Nanobody mutations against a bacterial ribosome-associated protein

This site on a bacterial ribosome-associated protein asks a binder to handle mixed chemistry: acidic side chains and an arginine lie among small hydrophobic residues and glycines, mostly in loops. A nanobody has to cover the nonpolar surface without burying charges that have no partner.

Target sequence: MDDVPIRDESIRLGQFLKLANLIDSGADAKGVIADGRVLVNGEVETRRGRQLRGGDVVAFDGRSARVAQSR

Starting nanobody: QVQLVESGGGLVQAGGSLRLSCAASGRTSDILRIGWFRQAPGKERESVAAIIVKSGRLHYADSVKGRFTISRDNSKNTVYLQMNSLKPEDTAVYYCAALVWLDRTTYLTEMYWGQGTQVTVSS

Modelled complex:
Amino acid sequence: MDDVPIRDESIRLGQFLKLANLIDSGADAKGVIADGRVLVNGEVETRRGRQLRGGDVVAFDGRSARVAQSR
Amino acid sequence: QVQLVESGGGLVQAGGSLRLSCAASGRTSDILRIGWFRQAPGKERESVAAIIVKSGRLHYADSVKGRFTISRDNSKNTVYLQMNSLKPEDTAVYYCAALVWLDRTTYLTEMYWGQGTQVTVSS
């Protein structure tokens, strides 16, 4: 599981999925999240706007990434 | 490792109601999310309603809020979709689907699907 740094204090789940390459850059994050296939900290998350902070773990399709603060 | 069997689909007049059932068997204790998807001709499959098992939280697509209700029986092995005030645009194949843990330590999951049941709403 890779640590993926974010620029700000937090990032929205949909943005992080693309940033961490958990979905293809052209893929629709809204659909994947709404389908209930994305986990945040081991629980299904259906809100695309869920705010993630350092230490949060996102998983999709057998791949995972941890949010890291750049500061 | 999880089997899902749907029933209850059919033909119904607009404004009518149907109740879909999904019986789950196998490793049901590993289910994270169970619910319903639908796919209409020429459209992508979309989530309709789901139960997030750990929290008990319910999720509904905006297009069905207030008309559809997802529930489960006391055994938690059968999930229902009560569909009221049906519209022609609800016509689709409805699939029961469950997201299941394969390996909790690596966050590995898999979606299991039923065979689908046709719902046709005539005007």

All structures and outcomes here come from a structural model, so they are plausible predictions that no experiment has checked. Numbering is sequential along each chain and follows no antibody scheme. Each mutant is made from, and compared with, the best design so far, called the incumbent.

At the start, all three binding loops (CDR1 to CDR3) meet the target. In CDR3, binder Trp101 rests on target Leu39 and Gly42, while the framework's Phe37 lies against target Asp35.

The first mutant carries Thr106→Tyr and Met111→Phe, both in CDR3. Thr106 grazes target Gly62, and Met111 lies against target Arg37. The predicted stability of the complex is about the same, so the starting design remains the incumbent. Tyr106 brushes target Ser64, and Phe111 keeps the Arg37 contact, suggesting that a ring can stand in for methionine. Binder Ile52 also reaches target Gly36, and binder Arg57 hydrogen-bonds to target Thr46, with no net benefit.

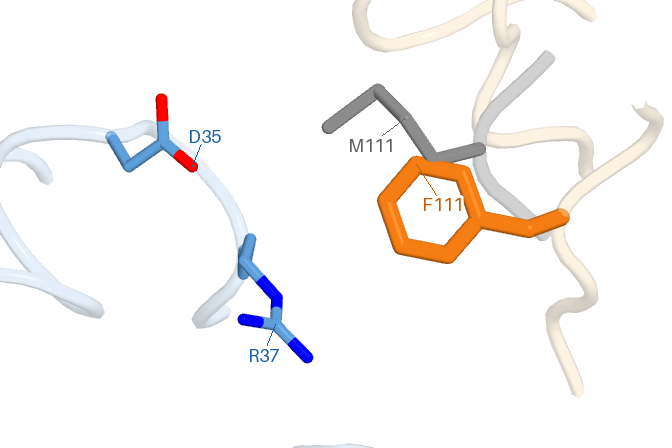
Binder Met111→Phe beside target Asp35 and Arg37, with the old side chain gray, the new one orange and target residues blue. These views use one predicted model apiece and draw its polar contacts as dashes; a bond that most other predictions lack is treated as absent in the text.

Arg33→Asn changes a CDR1 residue that hydrogen-bonds to the backbone of target Asp35 and rests on target Gly36. This mutation is predicted to destabilize the complex severely and is dropped. No reliable binding arrangement emerges. Asparagine is probably too short to reach the same backbone, and it lacks a positive charge to complement the aspartate.

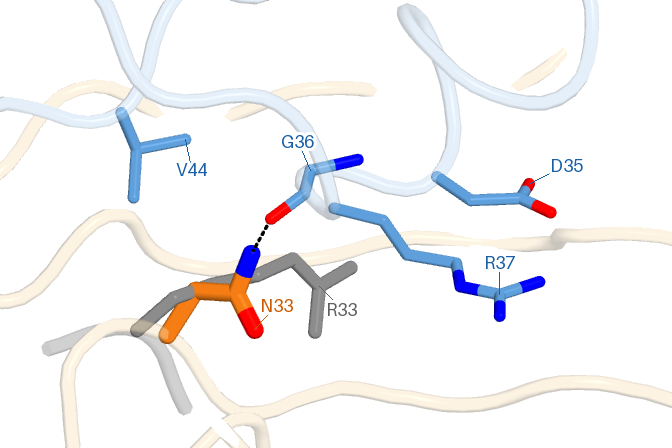
Binder Arg33→Asn with target Asp35, Gly36, Arg37 and Val44.

Leu32→Phe in CDR1 comes together with Met111→Phe. The leucine contacts target Leu39, and the methionine target Arg37. A large destabilization is predicted, and the incumbent stays. The mutant cannot be placed on the target with confidence. Since Phe111 is tolerated in the first mutant, suspicion falls on a bulky ring at position 32, although that mutation is not tested alone.

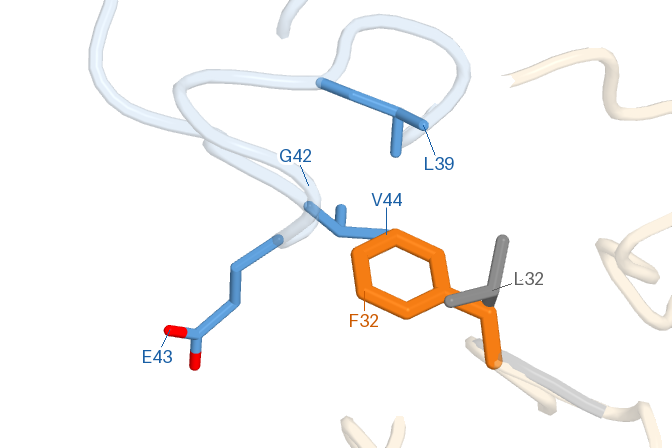
Binder Leu32→Phe, overlaid on the incumbent's pose, with target Leu39, Gly42, Glu43 and Val44.

Another mutant combines Leu32→Ala with Tyr107→Leu. Leu32 sits against target Leu39, while Tyr107 in CDR3 covers the target's strand residues Val57 and Ala59. The pair is predicted to destabilize the complex greatly and is not kept. There is no dependable pose to inspect. Shrinking two side chains may remove too much nonpolar contact, but their shares cannot be separated.

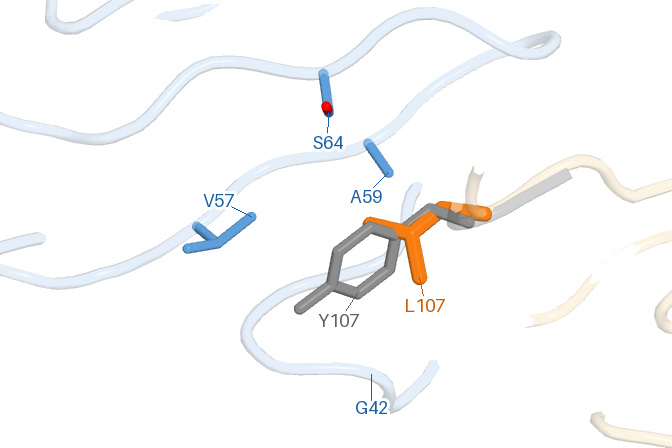
Binder Tyr107→Leu with target Gly42, Val57, Ala59 and Ser64.

In CDR2, Ser55→Asn replaces a serine that hydrogen-bonds to target Glu43. Predicted stability hardly moves, and serine stays. Asn55 makes no lasting contact with the target, which suggests that the hydrogen bond is worth little, as is common where water can substitute.

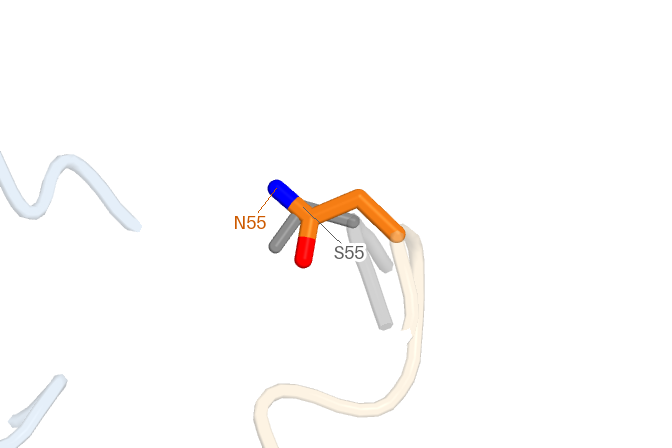
Binder Ser55→Asn, with the incumbent overlaid on the mutant's pose and no target residue close enough to draw.

Thr105→Pro and Leu108→Thr both fall in CDR3, where Thr105 has no steady target contact and Leu108 only skims target Gly62. Together they are predicted to stabilize the complex, and this mutant becomes the incumbent. Neither new residue holds a contact with the target, but binder Arg33 and Phe37 now lie against target Arg37, despite the closeness of two positive charges. A change in loop shape may reseat the nanobody, though neither mutation can be credited alone.

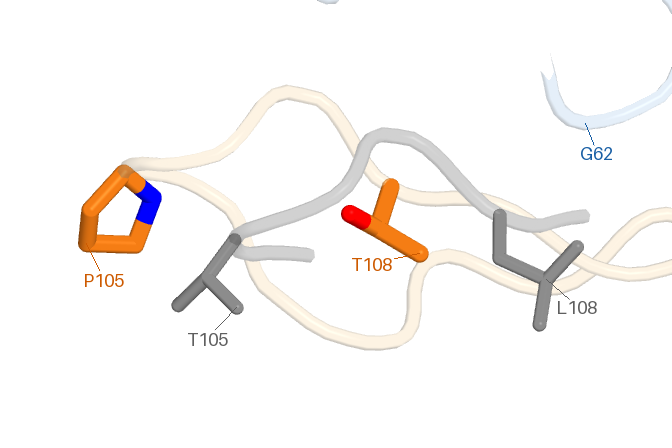
Binder Leu108→Thr and Thr105→Pro with target Gly62.

Pro105→Tyr exchanges the new proline, which has no steady partner on the target, for an aromatic residue. The complex is predicted to be about as stable as before, so proline is retained. Tyrosine finds no partner either. The rigidity of proline therefore seems unnecessary at this position.

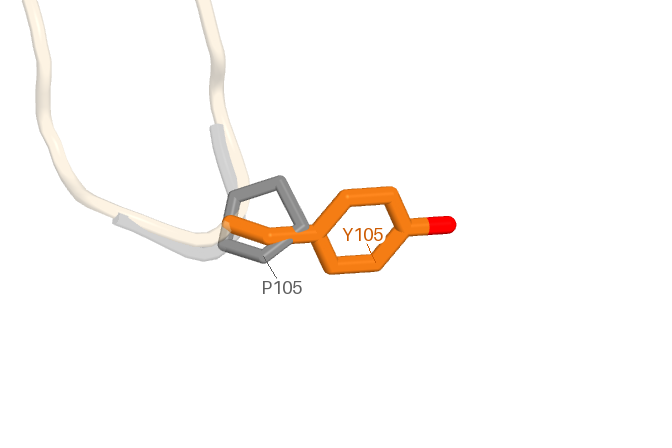
Binder Pro105→Tyr, with no target residue close enough to draw.

Val53→Pro in CDR2 is paired with Tyr107→Gly. Val53 makes no regular target contact, whereas Tyr107 in this incumbent touches target Met1, Asn41 and Val57. The mutations are predicted to destabilize the complex and are discarded. Gly107 keeps none of those contacts, and binder Ile52 parts from target Thr46. Lost packing is a likely cause, though proline and glycine could each also disturb a loop's backbone.

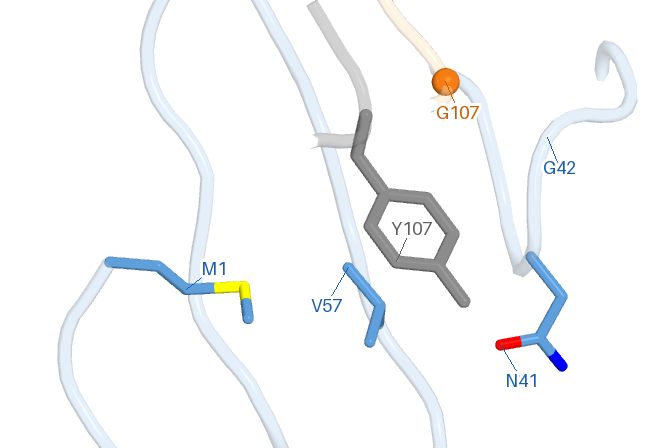
Binder Tyr107→Gly with target Met1, Asn41, Gly42 and Val57.

Pro105→Glu and Thr108→Leu alter two CDR3 residues that lack steady target contacts. The prediction is a destabilized complex, leaving the incumbent in place. Leu108 again skims target Gly62, and Glu105 engages nothing on the target. Binder Phe37 loses target Arg37, binder Arg33 no longer holds its charge near that arginine, and binder Ile52 loses target Thr46. The added negative charge or a changed loop shape may be responsible, but the pairing leaves this open.

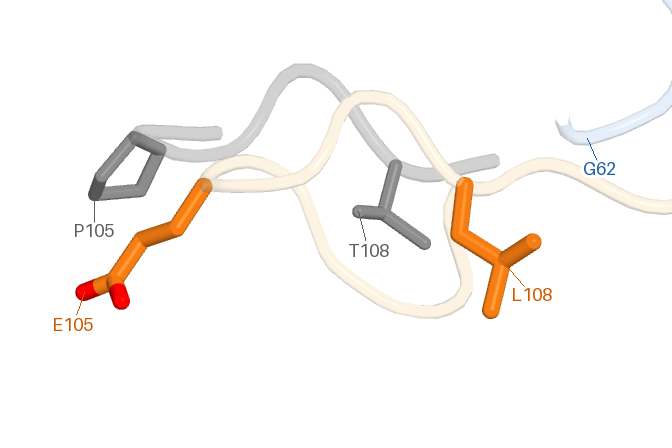
Binder Thr108→Leu and Pro105→Glu with target Gly62.

Leu32→Val shortens the CDR1 side chain that meets target Leu39. No appreciable change in stability is predicted, and leucine stays. Val32 has only a glancing contact with target Val44, and binder Ile52 loses target Thr46. The Leu39 contact thus appears dispensable, at least while a branched aliphatic residue occupies position 32.

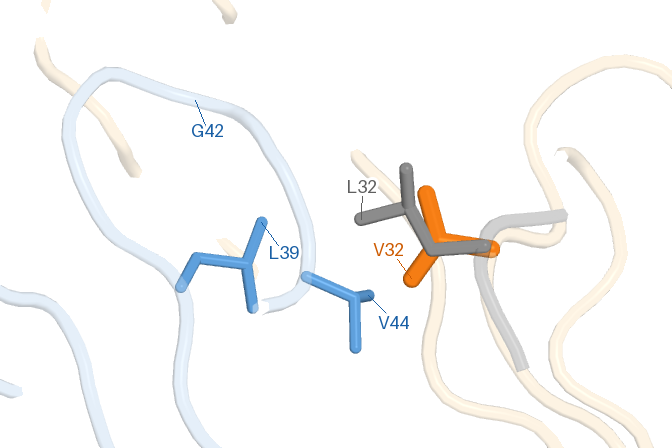
Binder Leu32→Val with target Leu39, Gly42 and Val44.

Ala50→Gly in CDR2 accompanies Tyr107→Phe. Ala50 lightly touches target Asp35, and Tyr107 lies on target Met1, Asn41 and Val57. This combination is predicted to destabilize the complex sharply and is set aside. The model settles on no trustworthy pose. Glycine may loosen the base of CDR2, or the loss of the tyrosine hydroxyl may matter; this mutant cannot distinguish the two.

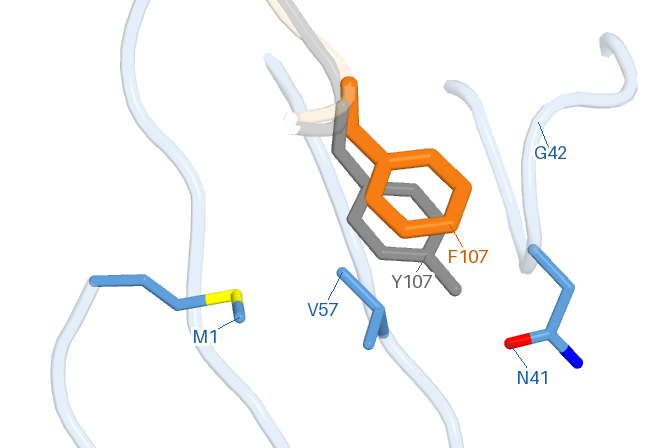
Binder Tyr107→Phe with target Met1, Asn41, Gly42 and Val57.

Next come Ile52→Phe and Thr109→Val. Ile52 in CDR2 nestles among target Gly36, Val44 and Thr46, while Thr109 in CDR3 grazes target Leu39 and Gly62. Strong destabilization is predicted, and neither is kept. Without a credible pose the cause is uncertain. A phenyl ring may not fit where isoleucine does, though removing the threonine hydroxyl could contribute.

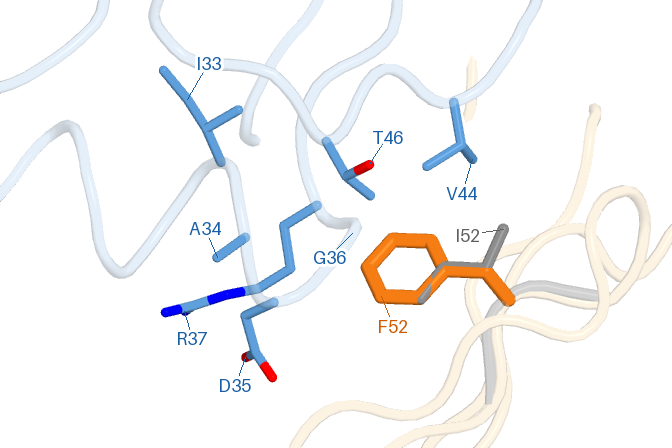
Binder Ile52→Phe, overlaid on the incumbent's pose, with target residues including Asp35, Gly36, Val44 and Thr46.

Arg33→His returns to the CDR1 arginine. In the incumbent it forms a salt bridge and a backbone hydrogen bond with target Asp35, and lies along target Asp35, Gly36 and Arg37. Histidine is predicted to destabilize the complex, so arginine stays. The nanobody shifts, with His33 hydrogen-bonding to the backbone of target Gly36 and touching target Val44. Binder Ile52 and Ser55 gain contacts with target Glu43, binder Phe37 moves from target Arg37 to Asp35, and binder Ser47 loses its hydrogen bond to that aspartate. Like asparagine, histidine probably lacks the reach and charge that suit Asp35.

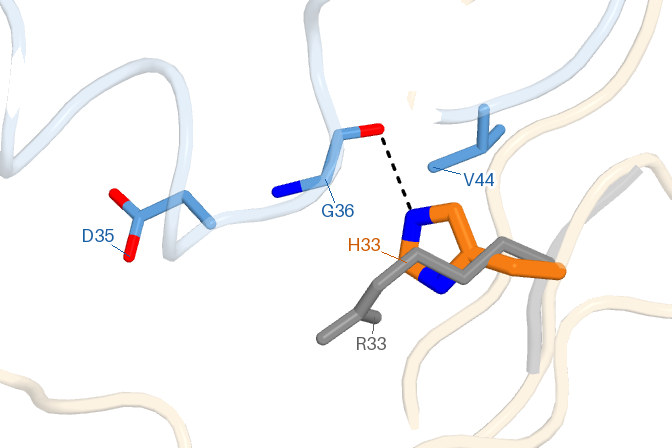
Binder Arg33→His, with the incumbent overlaid on the mutant's pose, beside target Asp35, Gly36 and Val44.

Tyr107→Val puts a small branched residue in place of the ring that contacts target Met1, Asn41 and Val57. Predicted stability is essentially unchanged, and tyrosine is retained. Val107 keeps only the Val57 contact, and binder Ile52 loses target Thr46. Modest hydrophobic contact seems sufficient here. This hints that the partner mutations matter in the earlier Leu107 and Phe107 mutants, without proving it.

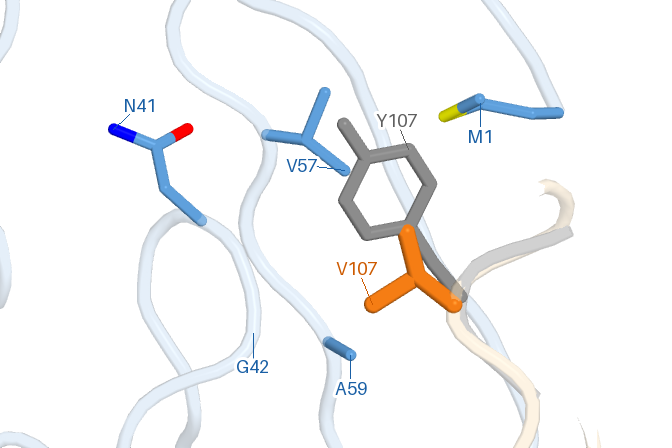
Binder Tyr107→Val with target Met1, Asn41, Gly42, Val57 and Ala59.

Glu110→Ser removes a negative charge from a CDR3 position with no steady target contact. The mutation is predicted to stabilize the complex and passes into the incumbent. Ser110 has no such contact either, so the contacts do not explain the gain. An effect on loop conformation or longer-range electrostatics is possible.

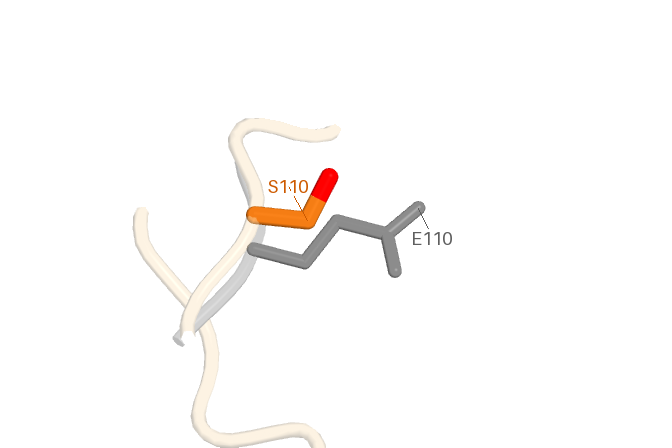
Binder Glu110→Ser, with no target residue close enough to draw.

Asp103→Asn neutralizes another CDR3 acid that has no lasting partner on the target. This leaves predicted stability about level, and aspartate stays. Asn103 also makes no steady contact, while packing is lost between binder Arg33 and target Asp35 and between binder Ile52 and target Thr46. Removing negative charge from this loop does not seem to help in general.

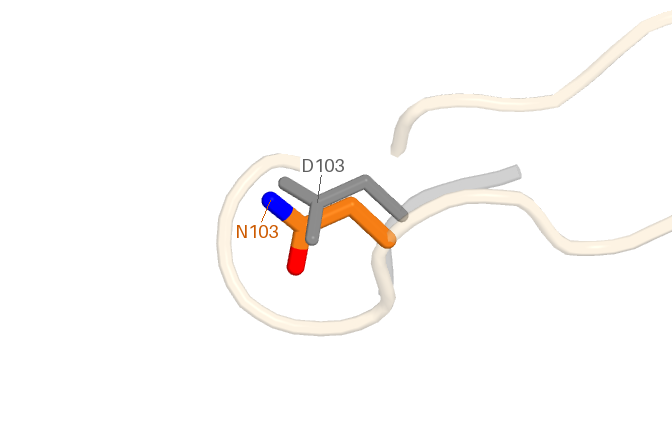
Binder Asp103→Asn, with no target residue close enough to draw.

Arg57→Gln in CDR2 is combined with Thr108→Leu. Arg57 rests on target Thr46, and Thr108 has no steady target contact. The two are predicted to stabilize the complex, and both are carried forward. Gln57 keeps the Thr46 contact without a charge, and Leu108 now settles against target Gly62. Either could help. Leucine also appears at 108 in less favored designs, so any benefit from it probably depends on its surroundings.

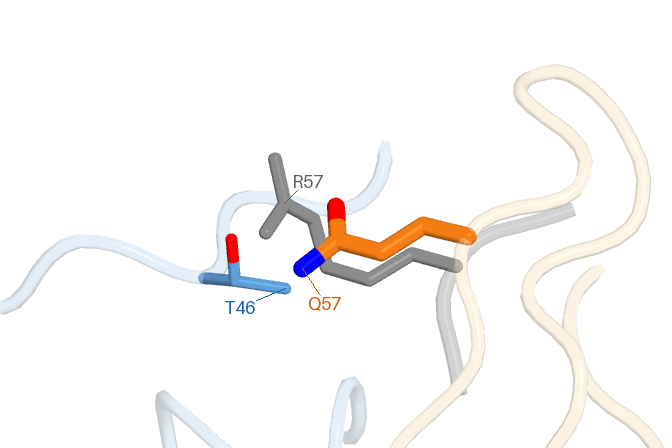
Binder Arg57→Gln with target Thr46.

This last mutant is the best design overall. It differs from the start by Arg57→Gln, Thr105→Pro and Glu110→Ser, with position 108 back at leucine. Its complex is predicted to be far more stable than the starting one, and its interface is modelled with confidence.

Final nanobody: QVQLVESGGGLVQAGGSLRLSCAASGRTSDILRIGWFRQAPGKERESVAAIIVKSGQLHYADSVKGRFTISRDNSKNTVYLQMNSLKPEDTAVYYCAALVWLDRPTYLTSMYWGQGTQVTVSS

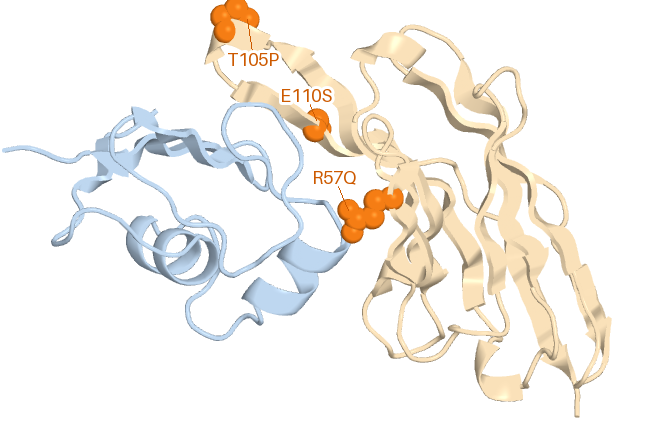
The whole final complex, with the target pale blue, the binder pale orange and side chains that differ from the start as orange spheres.

The predictions favor a binder that surrounds target Asp35 with polar partners. The clearest requirement is a long, positive side chain at binder position 33, where arginine supplies a salt bridge and a backbone hydrogen bond, and both asparagine and histidine are disfavored. Binder Ser47 and His59 add hydrogen bonds to the same aspartate. Binder Phe37, Leu99 and Met111 pack around target Arg37, binder Trp101 covers target Leu39 and Gly42, and binder Lys54 pairs with target Glu43. These supporting roles rest on the modelled structure, since none of those residues is mutated alone.

On the nonpolar surface, the predictions favor moderate size: leucine or valine at binder position 32, and isoleucine at 52 against target Gly36 and Val44. Position 107 accepts tyrosine or valine over target Val57. Phenylalanine at 32 or 52, glycine at 50 or 107, and shrinking 32 and 107 together are best avoided, although all that evidence comes from double mutants. Binder Ser55 can give up its hydrogen bond at little predicted cost, and Gln57 with Leu108 is favored as a pair. CDR3 positions without steady target contacts also deserve attention, most clearly 110, where the predictions prefer serine to glutamate.